Scientist: A tryptophan sits on a helix of our target, a MIP18 family-like domain-containing protein from Alphaproteobacteria, near small residues and acidic strands. The binder is a nanobody.

Target: MTEQAPPLEGTPLIAPSSTEHPLYDSVVEACRSVYDPEIPVNIYDLGLVYTIRIDDEGAVDVTMTLTAPGCPVAGEMPGWVAAAIEPLPGVKQVDVDLTWEPQWGMEMMSDEARLELGFM

Starting nanobody: QVQLQESGGGLVQAGGSLRLSCAASGNILNFFLVGWYRQAPGKEREFVASILRNGMLLYADSVKGRFTISRDNAKNTVYLQMNSLKPEDTAVYYCAVGKPERGVRYTLEHYWGQGTQVTVSS

Here is the predicted structure of the unmutated complex.
Amino acid sequence: MTEQAPPLEGTPLIAPSSTEHPLYDSVVEACRSVYDPEIPVNIYDLGLVYTIRIDDEGAVDVTMTLTAPGCPVAGEMPGWVAAAIEPLPGVKQVDVDLTWEPQWGMEMMSDEARLELGFM
Amino acid sequence: QVQLQESGGGLVQAGGSLRLSCAASGNILNFFLVGWYRQAPGKEREFVASILRNGMLLYADSVKGRFTISRDNAKNTVYLQMNSLKPEDTAVYYCAVGKPERGVRYTLEHYWGQGTQVTVSS
């Protein structure tokens, strides 16, 4: 049995985010299907997803970061996120923005992810 | 540039099976994903299944457990095995490749084939 994470777990910067949109939970689950190539944690629980905005027409705009800006493999992750969200029913368009502000740090991980990786 | 050739569509009775093929004339592994979409009359095009370059598989909920996407890298071909077909699966099925736009903003851009008709009779 898995207990649901606290509200701030894996979502350090979800404002402004469309948390009340009917598609929001589905988009979060799509983000949880995407894993960092070097850290065995999905990117949502890793704290890499900063905002999720969804409009009334089904356009999804995600702002995210990477754990390190210079990794060539990690540069594909925004595309992995877009590919995971695009097929969701009701989604008409997906744009994923890469940002470096704020810089990501390990403190942005969910408590569950930090425990799983042995940082607690 | 890549050219996509779909095949395998046709008429089948409910409960039957079909296998769709998408053969690419270019280097299919240079694309971020290859997938299948479908469009029924009077409806918008919808996602069916895709296989990403890294091997990740994605399926629409409506086809999970019935459809299987696979890739044969040696033949540069992607397949969609469709089992337990229902009349609701009747549509034109399109093979598509996706490329992410480079830069700070990532949007998947798709290029589509001509499509192949799948008709499932009751």

Colleague: That's target Trp80, numbering each chain sequentially. Every structure and outcome here is computed, not measured.

Scientist: Binder Thr107 in CDR3 hydrogen-bonds to target Asp95. True or false: Thr107→Tyr strengthens predicted binding.

Colleague: False; it gets far weaker, and no reliable pose emerges. Losing the hydrogen bond may matter in this background, but the cause is unclear.

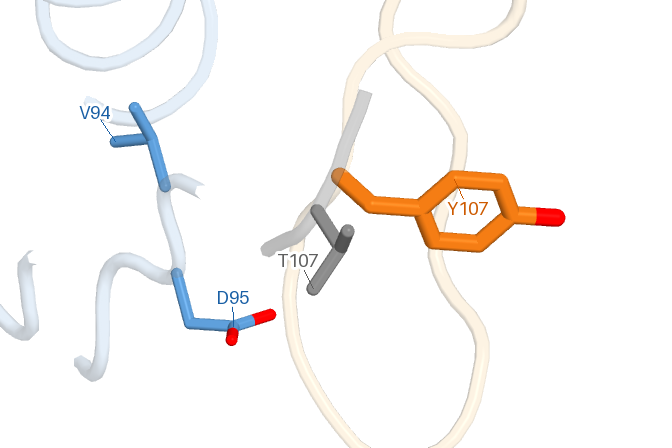
Thr107→Tyr near Val94 and Asp95, with the old side chain gray, the new one orange and target residues blue. Dashes in these pictures mark polar contacts in a single prediction; the text counts only contacts that most of the models share.

Scientist: Binder Pro100 has no steady contact, while Arg105 forms salt bridges with target Asp61, Asp95 and Asp97. What's the predicted binding verdict on Pro100→Leu + Arg105→Lys?

Colleague: Favorable: much stronger, and the pair becomes the running best. Leu100 rests on target Gly79, while Lys105 keeps only the Asp61 bridge and lies against the other aspartates. Leucine may fill the space over glycine, but neither mutation can take sole credit.

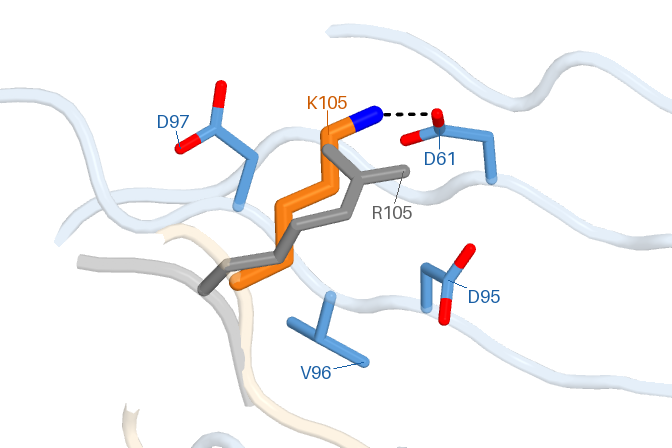
Arg105→Lys beside target Asp61, Asp95 and Asp97.

Scientist: Would Lys105→Gly, removing that Asp61 bridge, bind weaker than the running best, or stronger?

Colleague: Weaker, by prediction, so lysine stays. Glycine only grazes the strand, and binder Tyr106 loses its packing on target Val96. This acidic patch probably wants a long, positive side chain.

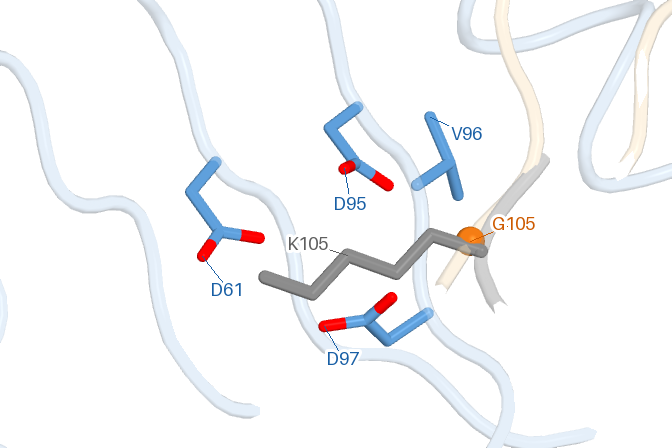
Lys105→Gly beside target Asp61, Asp95 and Asp97.

Scientist: Binder Phe32 in CDR1 touches target Glu76, Gly79 and Trp80. Tyr106 touches Pro78, Val96 and Leu98, with a backbone hydrogen bond to Val96. What's the verdict on Phe32→Tyr + Tyr106→Trp?

Colleague: Unfavorable, with far weaker predicted binding and no dependable pose. Either larger side chain might crowd the interface.

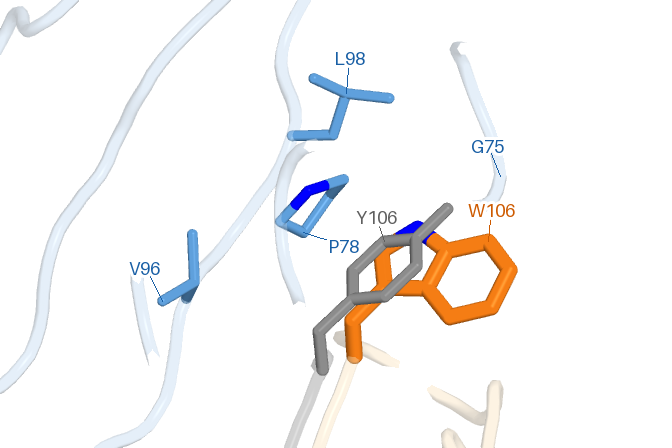
Tyr106→Trp near target Pro78, Val96 and Leu98.

Scientist: Binder Leu58 in CDR2 sits on target Ala83. True or false: Leu58→Phe strengthens predicted binding.

Colleague: True, and it joins the running best. Phe58 covers Ala83 and Ala84, while binder Tyr37 and Met56 gain contacts with target Glu86 and Trp80, respectively. A broad ring plausibly suits the low surface that alanines leave.

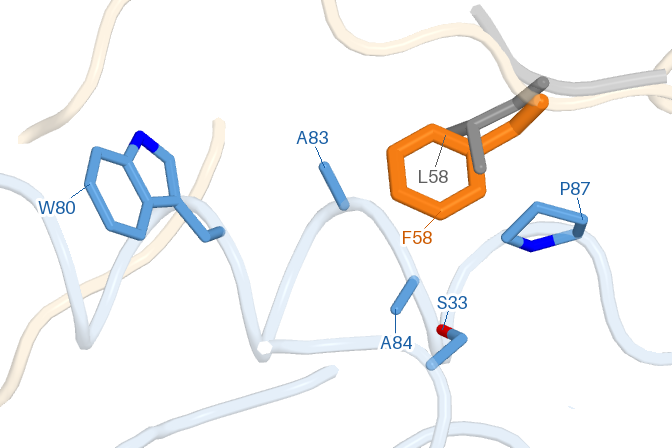
Leu58→Phe near target Ala83, Ala84 and Pro87.

Scientist: Binder Leu52 lies against target Trp80 and Ala83, and Phe58 covers those two alanines. What's the binding verdict on Leu52→Ser + Phe58→Arg?

Colleague: Unfavorable: predicted binding drops sharply. Ser52 has no steady contact. Arg58 touches Ala84 and hydrogen-bonds to target Ser33, but binder His110 loses its hydrogen bond to Glu86. The new polar contact probably can't replace the lost hydrophobic cover.

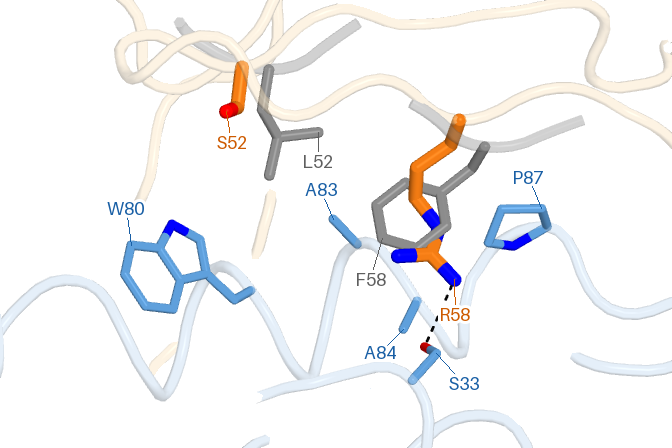
Leu52→Ser + Phe58→Arg near target Ser33, Trp80, Ala83 and Ala84.

Scientist: Binder Phe32 still touches Glu76, Gly79 and Trp80, and Thr107 now simply rests against Asp95. Would Phe32→Met + Thr107→Tyr bind weaker than the running best, or stronger?

Colleague: Stronger, by prediction, and both carry forward. Met32 keeps the same partners, while Tyr107 just brushes target Val94 and Asp95. Those contacts don't explain the gain. Tyr107 fared badly in the first step, so its effect seems to depend on context.

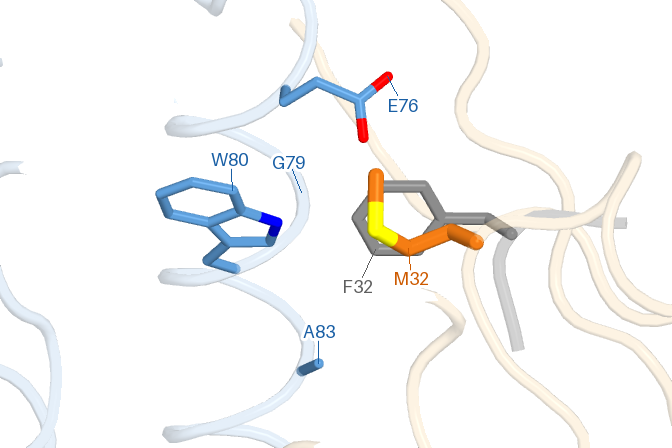
Phe32→Met beside target Glu76, Gly79 and Trp80.

Scientist: Binder Met32 holds those three partners, and Leu57 has no steady one. What's the verdict on Met32→Phe + Leu57→Ile?

Colleague: Neutral. Predicted binding is about unchanged, so the running best stands. Phe32 touches the same residues, and Ile57 makes no lasting contact. Either hydrophobic side chain seems to serve at 32, hinting that Tyr107 contributed to the previous gain.

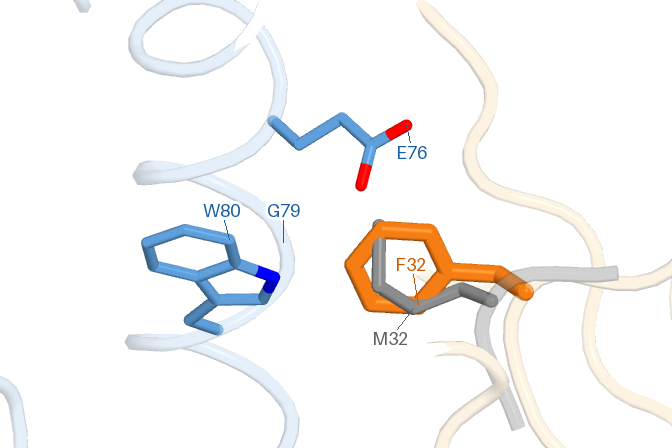
Met32→Phe beside target Glu76, Gly79 and Trp80.

Scientist: Binder Leu108 sits on target Ala82 and Ala83, with Met32 by Trp80. True or false: Met32→His + Leu108→Glu strengthens predicted binding.

Colleague: False; it gets far weaker. The nanobody docks differently, with His32 on target Pro40 and Glu108 skimming Leu115 and Glu116. Burying polar groups on the original helix is probably costly, especially a negative charge near so many acids.

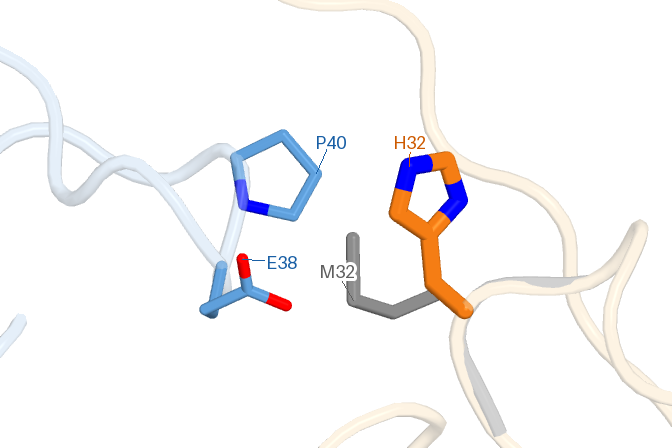
Met32→His near target Glu38 and Pro40, with the earlier binder overlaid on the variant's pose.

Scientist: Binder Phe58 now spans target Ala83, Ala84 and Pro87, and Leu100 covers Gly79. What's the binding verdict on Phe58→Tyr + Leu100→Tyr?

Colleague: Unfavorable: far weaker predicted binding, without a trustworthy pose. A buried hydroxyl or extra bulk could be responsible, but the two mutations can't be separated.

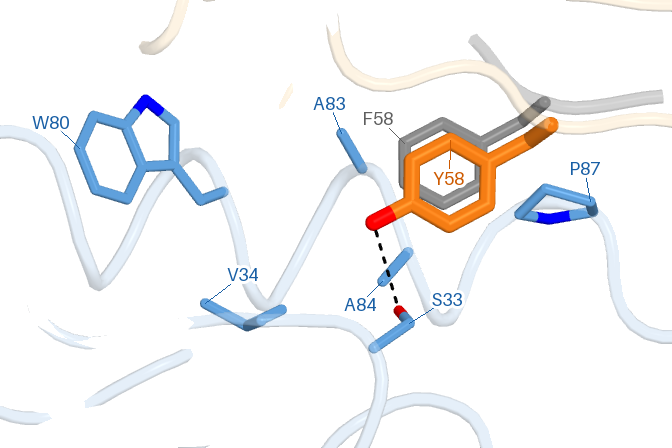
Phe58→Tyr near target Ala83, Ala84 and Pro87.

Scientist: Binder Leu100 contacts Gly79, and Lys105 bridges to Asp61 while touching Asp95 and Asp97. Would Leu100→Phe + Lys105→Arg bind weaker than the running best, or stronger?

Colleague: Much weaker, the prediction says. Phe100 reaches target Pro78, Gly79 and Ala82, and Arg105 keeps only the Asp61 bridge. But binder Tyr106 comes off Val96 and Leu98, and Met32 off Glu76. The added bulk may displace useful neighbors.

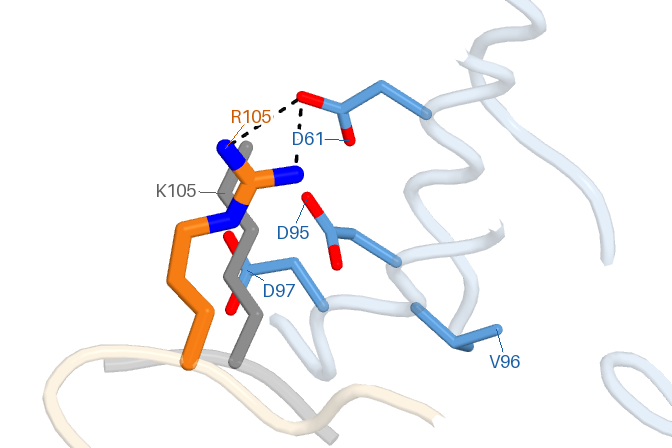
Lys105→Arg beside target Asp61, Asp95 and Asp97.

Scientist: Binder Phe58 still spans Ala83, Ala84 and Pro87. What's the verdict on Phe58→Leu?

Colleague: Neutral, with about the same predicted binding, so phenylalanine stays. Leu58 touches only Ala83, binder Met32 leaves Trp80, and Tyr37 loses a hydrogen bond to Glu86. The contacts don't explain the tie, but the ring's earlier advantage apparently depends on the background.

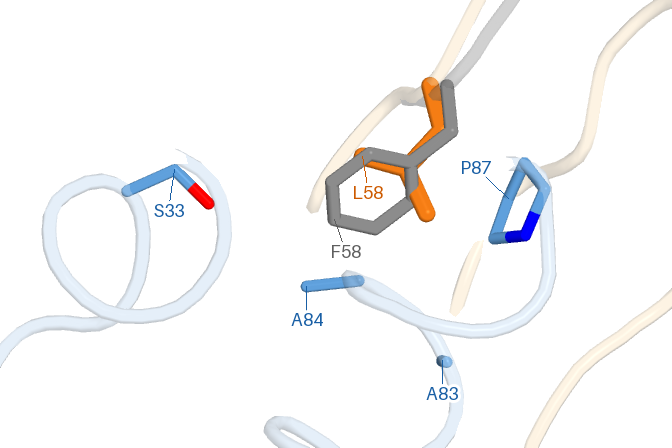
Phe58→Leu near target Ala83, Ala84 and Pro87.

Scientist: Binder Lys105 lies on the three aspartates, and Tyr106 on Pro78, Val96 and Leu98. True or false: Lys105→Arg + Tyr106→Val strengthens predicted binding.

Colleague: False; it falls steeply. Arg105 bridges to Asp61 and Asp97 and hydrogen-bonds to target Val62's backbone. Val106 keeps Pro78, Val96 and the backbone bond, but misses Leu98. That lost packing may outweigh the polar gains, though arginine could share the blame.

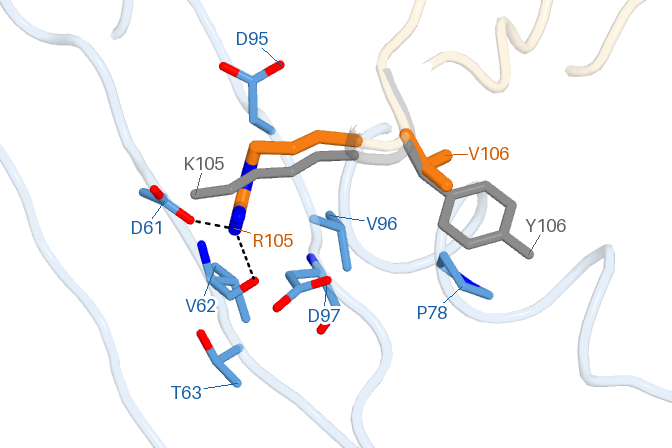
Lys105→Arg + Tyr106→Val near target Asp61, Val62, Pro78, Val96 and Asp97.

Scientist: Binder Met32 touches Glu76, Gly79 and Trp80, and Leu100 shares Gly79. What's the binding verdict on Met32→Tyr + Leu100→Ser?

Colleague: Unfavorable: far weaker predicted binding and no credible pose. Both add hydroxyls where nonpolar side chains cover the helix, which may be the trouble. Tyr32 has now accompanied two such results, though never alone.

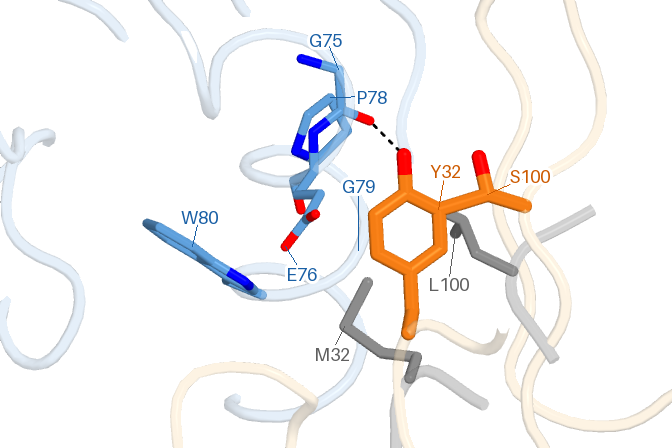
Met32→Tyr + Leu100→Ser near target Glu76, Gly79 and Trp80.

Scientist: Binder Leu108 rests on Ala82 and Ala83. Would Leu108→Pro bind weaker than the running best, or stronger?

Colleague: Far weaker, by prediction, with no convincing pose. Proline probably gives up leucine's reach and may distort CDR3.

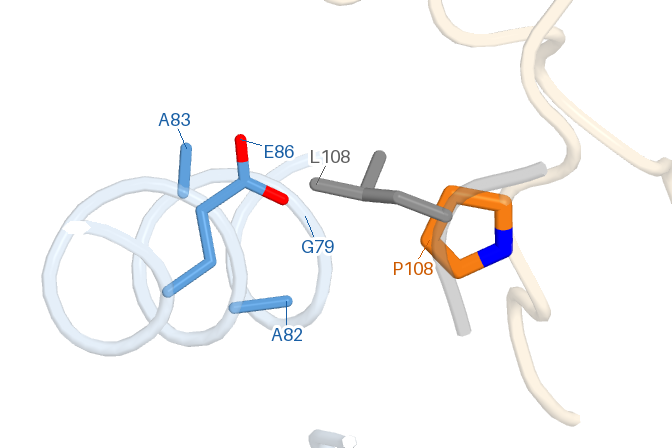
Leu108→Pro near target Ala82 and Ala83, with the variant overlaid on the earlier design's pose.

Scientist: Which design comes out best overall?

Colleague: The one with Phe32→Met + Leu58→Phe + Pro100→Leu + Arg105→Lys + Thr107→Tyr. Its interface is confidently modelled, and its predicted binding is far stronger than the starting design's.

Final nanobody: QVQLQESGGGLVQAGGSLRLSCAASGNILNFMLVGWYRQAPGKEREFVASILRNGMLFYADSVKGRFTISRDNAKNTVYLQMNSLKPEDTAVYYCAVGKLERGVKYYLEHYWGQGTQVTVSS

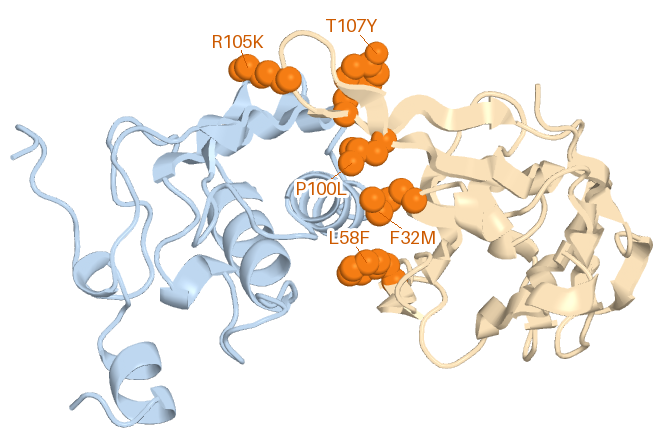
The final complex, with the target pale blue, the binder pale orange and changed side chains as orange spheres.

Scientist: So what does this target want from a binder?

Colleague: The predictions favor hydrophobic cover over the helix around Trp80: methionine or phenylalanine at binder position 32, leucine at 52, 100 and 108, and phenylalanine or, in the final background, leucine at 58. They favor Tyr106 against target Pro78, Val96 and Leu98, and Lys105 at the aspartates. Tyr107 is context-dependent. Around this core, binder Arg53 and Glu44 pair with target Glu76 and Lys92, while Tyr37 and His110 hydrogen-bond to Glu86, though none of these four is tested by mutation.

They disfavor glycine at 105 and proline at 108. Mutations tried only in pairs also caution against polar side chains over the helix, aromatic rings at 100, replacing Tyr106, and restoring arginine at 105 for its extra salt bridges.